# Reading a nanobody interface on a nitrogen regulatory protein

The target was a nitrogen regulatory protein, and the binder was a nanobody of 118 residues. The site on the target combined a helical face, bearing both aromatic and polar side chains, with neighbouring strands and loops.

Target sequence: MTLETILPPERALFGVPGGSKKRVLEFFSTFIAQNTPSLDSQEVFARLIGRERLGSTGIGNGVAIPHARSPHCHSPVAAFLQLAEPIDFDAIDGEPVDLVFVLLVPEEADDTHLALLSQVASIMNDVDTRVALRKSNSQRELHERLIEAIRRQTPTPL

Starting nanobody: QWQLVESGGGLVQAGGSLRLSCTASGFTFSTNNMGWYRQTAGNEREWVAFITYNGNTAYADSVKGRFTISRDNAKNTVYLQMNSLKPEDTAVYYCATAAGGYGGRLSWGQGTPVTVSS

In silico complex, binder last:
């Protein structure tokens, strides 16, 4: 299970409606539930908001990594949202967020999902990755640049 | 220079239906996501519906089950079918895209006004 396999092109969203932290998480919850029949939008939203109340997932440099466990999530689901406008996310550096990397995992998830979260944070802490993503002009280009960044973190055989 | 042109707005009675169209030019429509937004006087634009380039959709809770977004890539057109209209749906409706804007920033059409009378 790699980050690349759980982040298909249809879940790298470009030009996502913003406005606020709550509206962005609501948008994602609506989107993922409409495209994944086992998930319920209200439950996904409640889990993500509940996690945010323990402390913002805004890690700085315009990045947030909302994440939660969900009882109806049967395998890890990743999504990337490039927001149409930066929003206040209570990030640790006080800066608005435009890059949102969401991770949902099963309720009974093991150490593998912690590795996915760590990998997401590592990818998003790279300045060249953030610059490349912000230069994207389409959803296809956004996904391609995400996959390139994931692959740079993963050694390939000669 | 690319453009978005909305049409199909007008006056309609509550419970009625209206179909909005937005025709795009000057960019590759088939590879770009499209959205509908609306605005009432004195308020910020609010999101209504979103469709990805490959047909995945999402809706604001206030319109879910009543509005349907769709696209025709051959005509470079996105539609908003609005059914069971309510007076609170009265607004200027805008289509939007992040095409050609770095970092997902939106470009907008000029809008088409919709008035729903009771």
């Amino acid at each position: 299970m790699t980050l690349e396999t759980i982040l298909p092109p249809e879940r790298a969203l470009f030009g996502v409606p913003g406005g606020s932290k709550k509206r962005v998480l609501e948008f994602f919850s609506t989107f993922i539930a409409q495209n994944t029949p086992s998930l319920d939008s209200q439950e996904v939203f409640a889990r993500l908001i509940g996690r945010e109340r323990l402390g913002s997932t805004g890690i700085g440099n315009g990045v947030a990594i909302p994440h939660a466990r969900s009882p109806h999530c049967h395998s890890p689901v990743a999504a990337f949202l490039q927001l149409a406008e930066p929003i206040d996310f209570d990030a640790i550096d006080g800066e608005p967020v435009d890059l949102v990397f969401v991770l949902l995992v099963p309720e009974e998830a093991d150490d593998t999902h912690l590795a996915l979260l760590s990998q997401v944070a590592s990818i998003m802490n790279d300045v060249d990755t953030r610059v490349a993503l912000r230069k994207s002009n389409s959803q296809r280009e956004l996904h391609e640049r995400l996959i390139e960044a994931i692959r740079r973190q993963t050694p390939t055989p000669l | 220079q690319w453009q978005l042109v909305e049409s199909g707005g007008g006056l309609v009675q509550a419970g009625g239906s209206l179909r909005l169209s937005c025709t795009a030019s000057g960019f590759t429509f088939s590879t770009n996501n499209m959205g509908w937004y609306r605005q009432t006087a004195g308020n910020e634009r609010e999101w209504v519906a979103f469709i990805t380039y490959n047909g995945n959709t999402a809706y604001a809770d206030s319109v879910k089950g009543r509005f349907t977004i769709s696209r025709d890539n051959a005509k470079n057109t996105v539609y908003l079918q609005m059914n069971s209209l309510k007076p609170e749906d009265t607004a200027v409706y805008y289509c939007a895209t992040a095409a050609g804007g770095y970092g997902g920033r939106l470009s907008w059409g000029q809008g088409t006004p919709v008035t729903v009378s009771s």

Every structure and binding outcome here was computed from a model of the interface, not measured. Residues are numbered sequentially along each chain, without an antibody numbering scheme.

In the starting design, the nanobody's framework residue Trp47 and CDR2 residue Phe50 lay against target Pro17 and Phe27. In CDR1, Asn33 hydrogen bonded to target Gln139 and the backbone of target Phe14, while CDR3 ran along the target from Arg134 to Asn137. Each variant was made from the running best and compared with it, and only improvements were carried forward.

## CDR3 and the polar edge of CDR2

G103Y, in CDR3, was predicted to weaken binding. The binder's Gly103 had formed backbone-to-backbone hydrogen bonds with target Arg134 and Ser136, whereas tyrosine only rested against Arg134. Glycine allows close approaches and backbone angles that other residues find difficult, and this pairing may have needed that freedom.

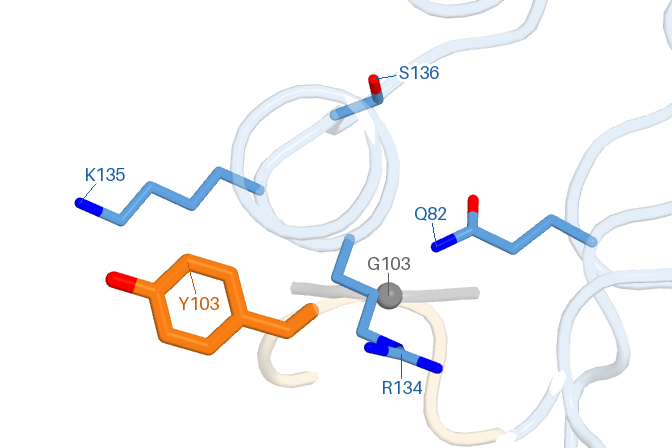
G103Y near target Arg134, Lys135 and Ser136, with the old side chain in gray, the new one in orange and target residues in blue. Each close-up shows one of several predicted models, with close polar atoms joined by dashes; the text follows the consensus of the predictions, so the two can differ.

With N56H, in CDR2, the modelled interface was about as good as before. Histidine kept the asparagine's packing against target Phe31 and Asn35 and added a hydrogen bond to Asn35. Its polar ring seemed compatible with this mixed surface, but the extra bond brought no clear advantage.

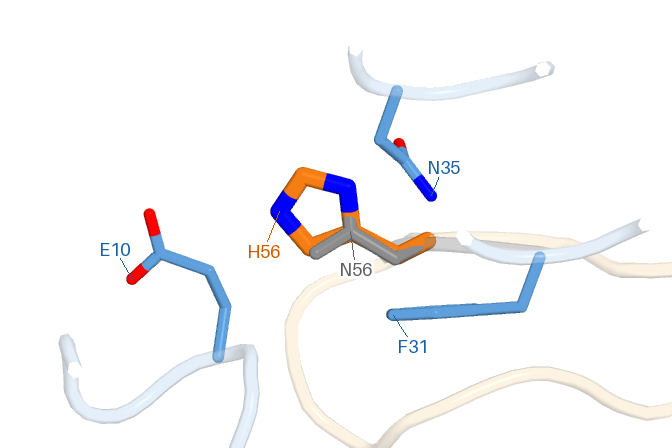
N56H beside target Glu10, Phe31 and Asn35.

G100R left predicted binding essentially unchanged. Like the glycine it replaced in CDR3, arginine only grazed target Asn137. Nearby, binder Tyr102 lost its contact with target Lys135, and binder Gly103 lost its backbone bonds to the target. The contacts did not explain why these losses cost so little.

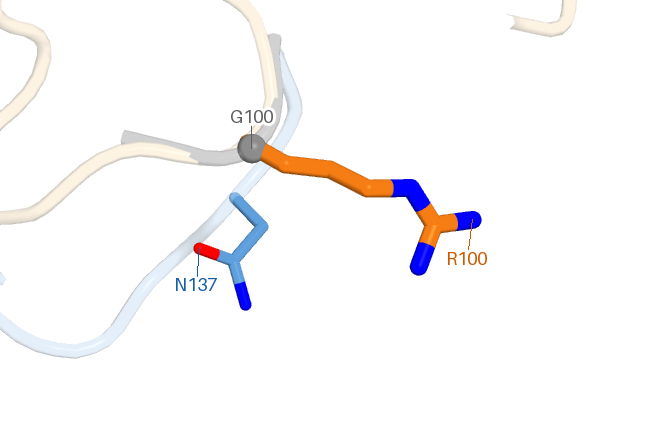
G100R with target Asn137.

The N56R variant was expected to bind about as well as the starting design, which remained the running best. Arginine preserved the packing on target Phe31 and Asn35 and reached target Glu10 to form a salt bridge. Charges give up favorable interactions with water when they pair, which may have cancelled the gain.

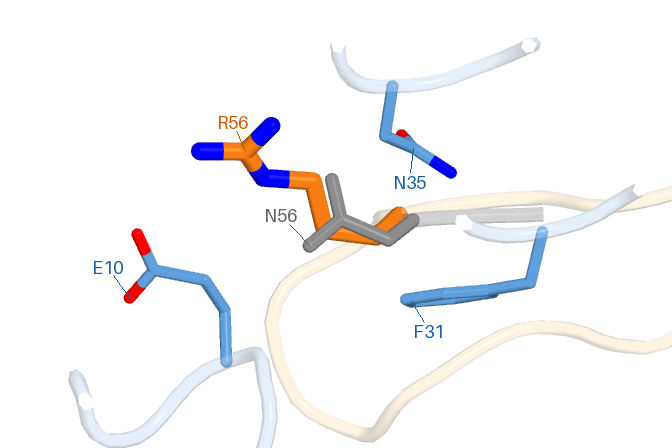
N56R among target Glu10, Phe31 and Asn35.

## The middle of CDR3

Y102L was predicted to strengthen binding and became the running best. The binder's tyrosine had leaned on target Lys135 and Asn137. Leucine kept the Lys135 contact while its backbone hydrogen bonded to Asn137, and binder Gly100 gained a backbone bond to that same residue. In CDR2, Asn56 stopped packing against target Asn35. The smaller side chain may have let CDR3 settle into better backbone pairing while still covering the hydrocarbon part of the lysine.

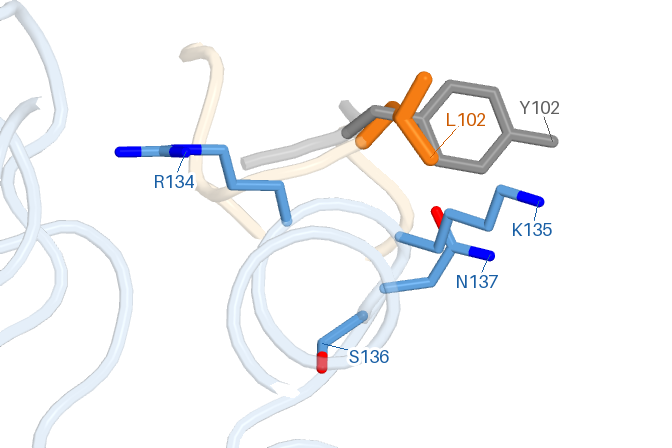
Y102L alongside target Arg134, Lys135, Ser136 and Asn137.

The modelled interface deteriorated with L102D. Aspartate held no lasting contact with the target, giving up the leucine's interactions with Lys135 and Asn137. Binder Gly100, Asn56 and Thr57 also lost hydrogen bonds, although some packing appeared elsewhere, including framework Tyr37 against target Pro17. A negative charge might look attractive beside a lysine, but a short carboxylate probably could not replace leucine's nonpolar surface.

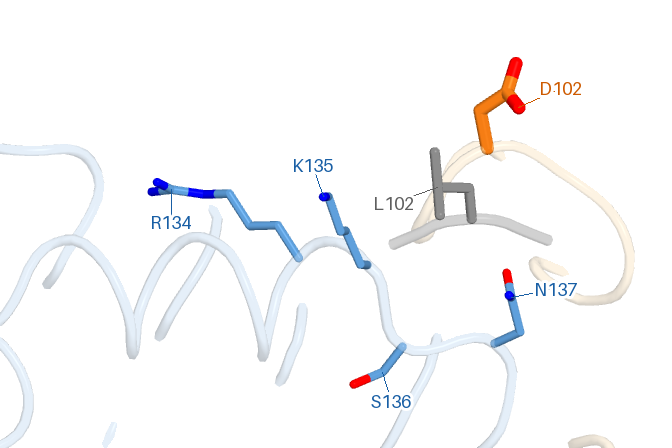
L102D with the target stretch from Arg134 to Asn137.

G104K was expected to give a weaker binder. The binder's Gly104 had sat just within reach of target Phe14, Gly15, Gln82, Ala84 and Ser136, while lysine merely brushed Ala84. The nanobody shifted, gaining some framework and CDR2 contacts but losing the Gly100 bond to target Asn137 and the Leu102 contact with target Lys135. There was probably too little room for a long side chain.

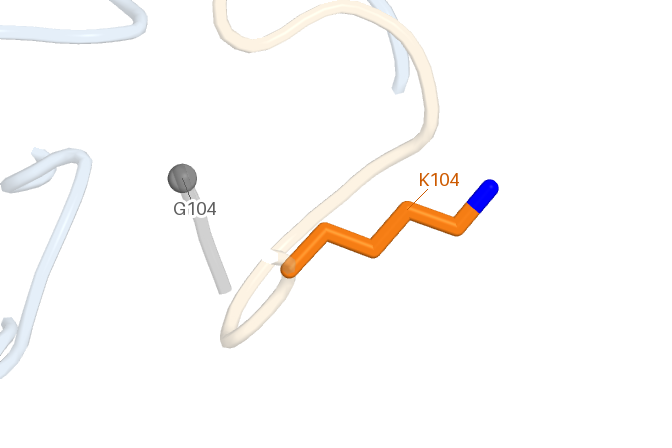
G104K with the old binder laid onto the new pose and no target residue near enough to draw.

G103S was predicted to weaken binding. Serine made only glancing contact with target Gln82 and Arg134, and the glycine's backbone bonds to target Arg134 and Ser136 disappeared. Binder Gly100 and Leu102 lost their hold on the target too. Since a small side chain and a large one each broke the pairing, the position seemed to depend on glycine itself.

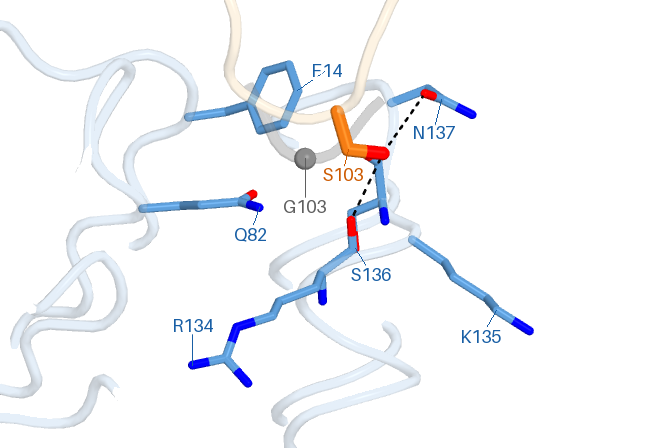
G103S near target Phe14, Gln82 and Arg134 through Asn137.

## CDR2 and the far end of CDR3

The N56K variant was expected to be a weaker binder. In the running best, Asn56 touched target Phe31 and hydrogen bonded to target Asn35. Lysine lay against target Glu10, Phe31 and Asn35, but formed neither that bond nor the salt bridge seen with arginine. The binder also moved, and its Thr57 backbone switched partners from target Gln34 to Asn35. Bringing in a charge without a bonding partner may have been the cost.

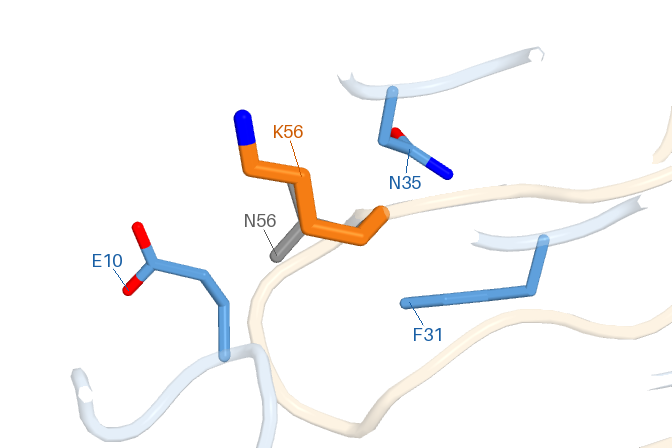
N56K with target Glu10, Phe31 and Asn35, the old binder laid onto the new pose.

With R105W, in CDR3, the modelled interface deteriorated sharply. The binder's Arg105 had hardly touched target Ala84, yet with tryptophan there the nanobody could not be placed reliably on the target. So faint a contact did not explain so large an effect.

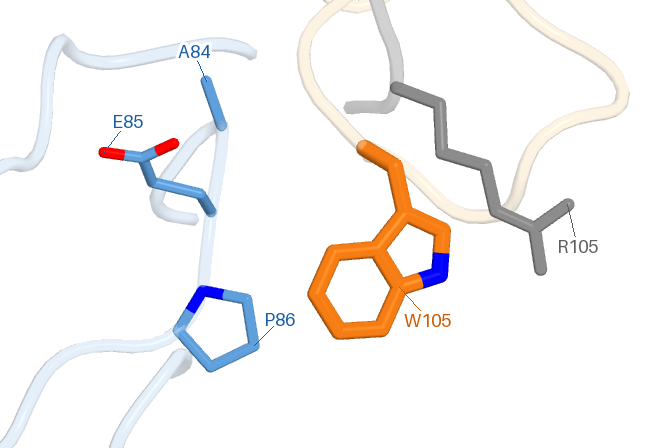
R105W near target Ala84, Glu85 and Pro86.

Y53R, in CDR2, was predicted to strengthen binding and joined Y102L in the running best. Tyrosine and arginine each packed against target Gln139, so the contacts offered no clear reason. A flexible, charged side chain may simply have suited this polar spot better than an aromatic ring.

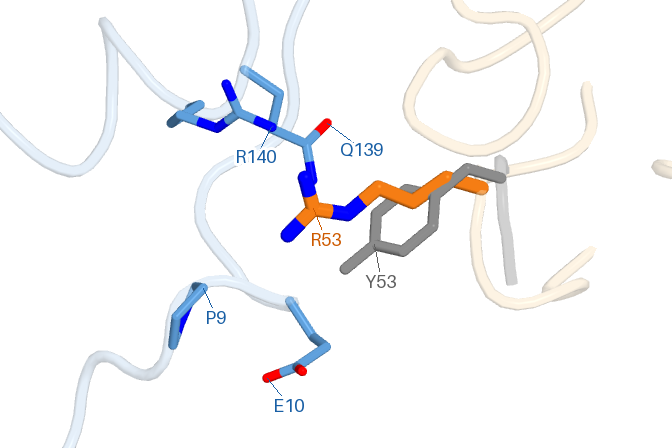
Y53R beside target Pro9, Glu10, Gln139 and Arg140.

N56L was expected to give a much weaker binder. By now, binder Asn56 packed against target Phe31 and Gln34 and hydrogen bonded to Gln34 and Asn35. Leucine kept the packing but could not supply the bonds. Binder Thr57 also lost its bond to target Gln34, while binder Trp47 and Arg53 came away from target Arg23 and Gln139, respectively.

Leucine is close to asparagine in size, which suggests that polarity mattered here. Although they were tested in different backgrounds, the tolerated histidine and arginine each made a polar bond to the target, while lysine and leucine did not.

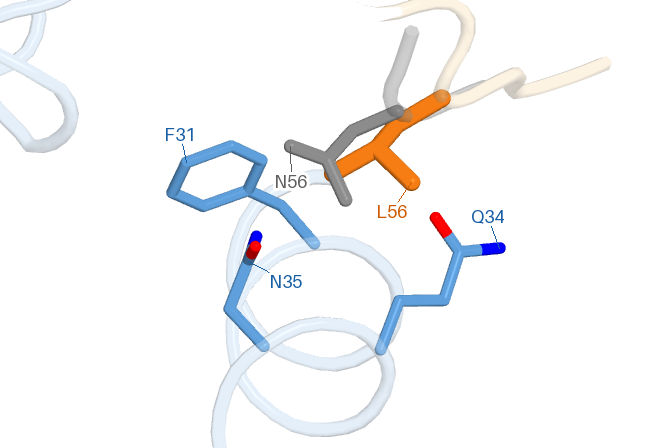
N56L with target Phe31, Gln34 and Asn35.

The modelled interface deteriorated with R53F. Phenylalanine still met target Gln139, and binder Trp47 gained contact with target Phe27, but binder Leu102 lost its backbone bond to target Asn137. Both aromatic residues tried at position 53 thus ranked below arginine, despite sharing its partner.

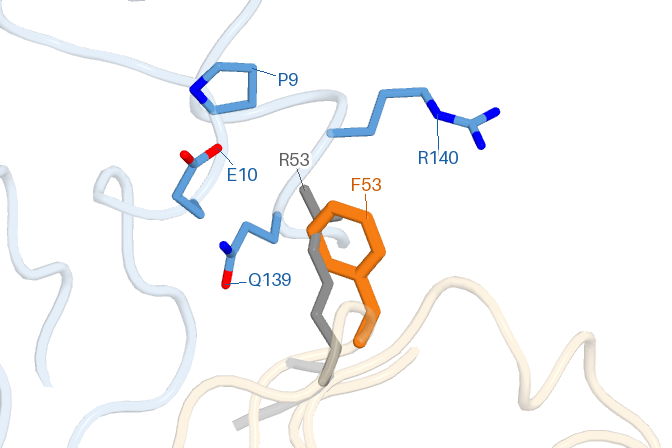
R53F near target Pro9, Glu10, Gln139 and Arg140.

## The Phe27 patch and the CDR3 flank

F50V was predicted to weaken binding greatly. In CDR2 of the running best, the Phe50 ring spread across target Gly15, Val16, Pro17 and Phe27. With valine, no dependable binding arrangement emerged. Valine is also hydrophobic, but it probably lacked the reach and broad face needed to cover this patch.

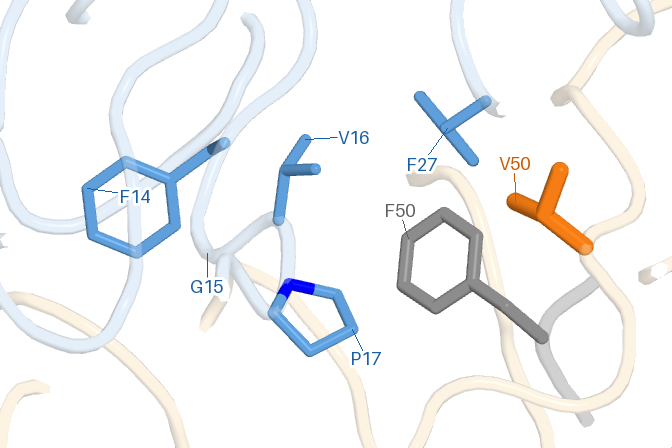
F50V with target Phe14 through Pro17 and Phe27.

The R105G variant was expected to be a far weaker binder. Removing the side chain, which had only skimmed target Ala84, left the nanobody's placement uncertain. Because tryptophan and glycine had similar effects, excess bulk could not be the whole explanation. Arg105 may have supported the shape of CDR3, though its contacts with the target could not establish that.

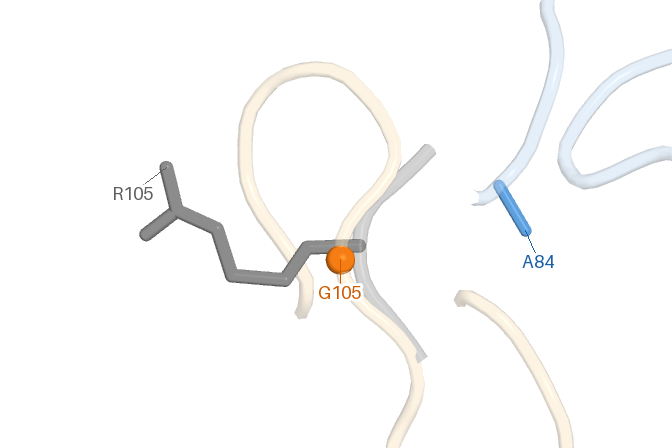
R105G near target Ala84, with the variant laid onto the earlier design's pose.

A58W, in CDR2, made little difference to predicted binding. Alanine had touched only target Phe27, whereas tryptophan also reached target Pro17, Arg23 and Thr30. Meanwhile, binder Thr52 lost its contact with target Phe31. The cost of accommodating the large ring may have offset its wider coverage.

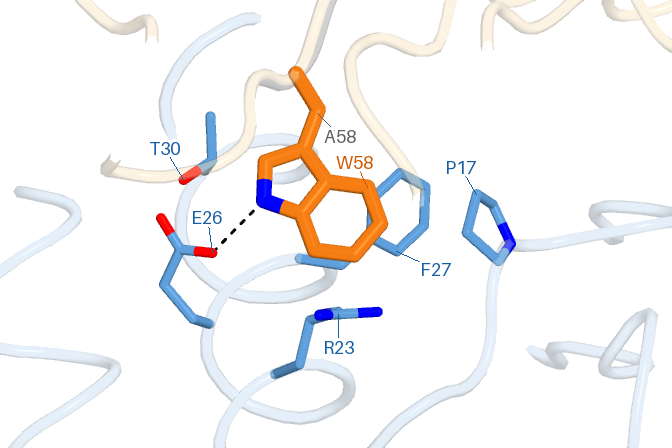
A58W among target Pro17, Arg23, Glu26, Phe27 and Thr30.

L102W was predicted to weaken binding. Tryptophan still rested on target Lys135, but the backbone bond to target Asn137 was gone. The original tyrosine had lacked that bond too, suggesting that large rings here kept CDR3 from its more favorable alignment.

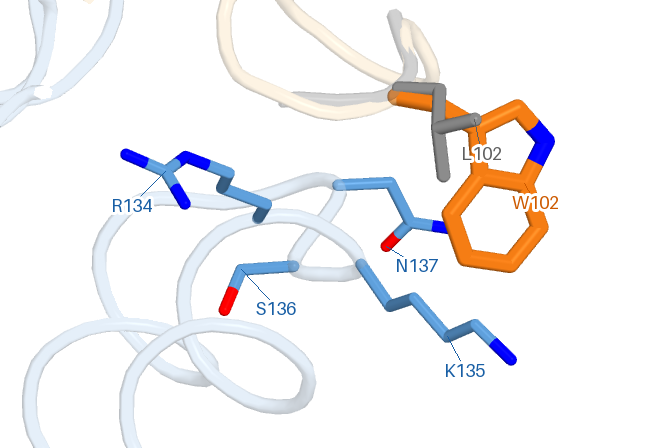
L102W alongside target Arg134 through Asn137.

With A58V, the modelled interface improved, and the change was carried forward. Valine retained the alanine's contact with target Phe27 and extended to target Thr30. Binder Trp47 gained packing on target Phe27, while binder Phe50 lost its contact with target Gly15. Unlike tryptophan, valine left binder Thr52 against target Phe31, so it plausibly filled spare space without crowding the site.

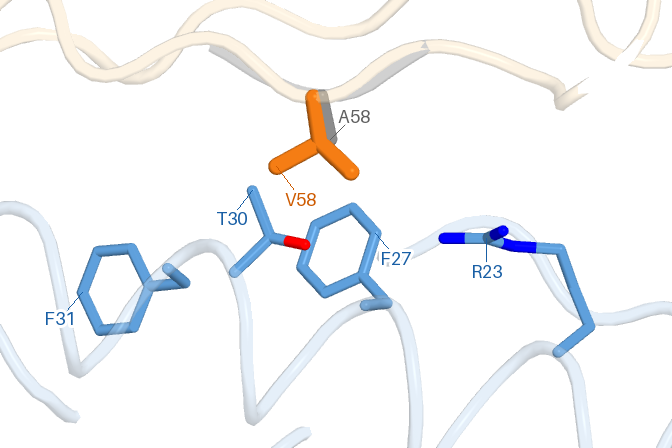
A58V beside target Arg23, Phe27, Thr30 and Phe31.

## The whole interface

The best design overall was Y53R+A58V+Y102L. It was expected to be a much stronger binder than the starting nanobody, and its interface was predicted with confidence.

Final nanobody: QWQLVESGGGLVQAGGSLRLSCTASGFTFSTNNMGWYRQTAGNEREWVAFITRNGNTVYADSVKGRFTISRDNAKNTVYLQMNSLKPEDTAVYYCATAAGGLGGRLSWGQGTPVTVSS

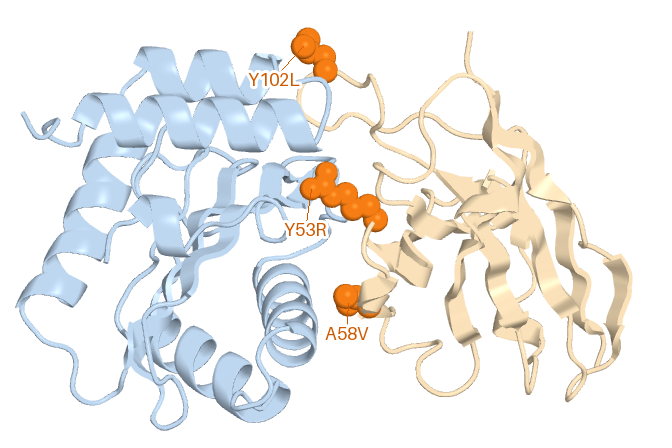
The final complex, with the target in pale blue, the binder in pale orange and the side chains that differ from the start as orange spheres.

On the target's Pro17, Phe27 and Thr30 patch, the predictions favored well-fitted hydrophobic cover: a broad ring at binder position 50 and a compact valine at 58, alongside Trp47. Beside target Gln34 and Asn35, they favored a residue at binder position 56 that made a polar bond, and none tried surpassed asparagine. Against target Gln139, arginine at binder position 53 was preferred to aromatic rings. Binder Asn33, Trp47, Thr52, Thr57, Ala98 and Leu106 also contributed contacts but were never varied, and the like-charge pairing of binder Asp61 with target Glu26 went untested.

Along target Arg134 to Asn137, the predictions favored backbone pairing with CDR3, supported by leucine at binder position 102, glycines at 103 and 104, and a retained arginine at 105. They argued against adding side chains to those glycines, placing aspartate or a large ring at 102, shrinking Phe50, putting leucine or lysine at 56, or treating Arg105 as expendable because it scarcely met the target.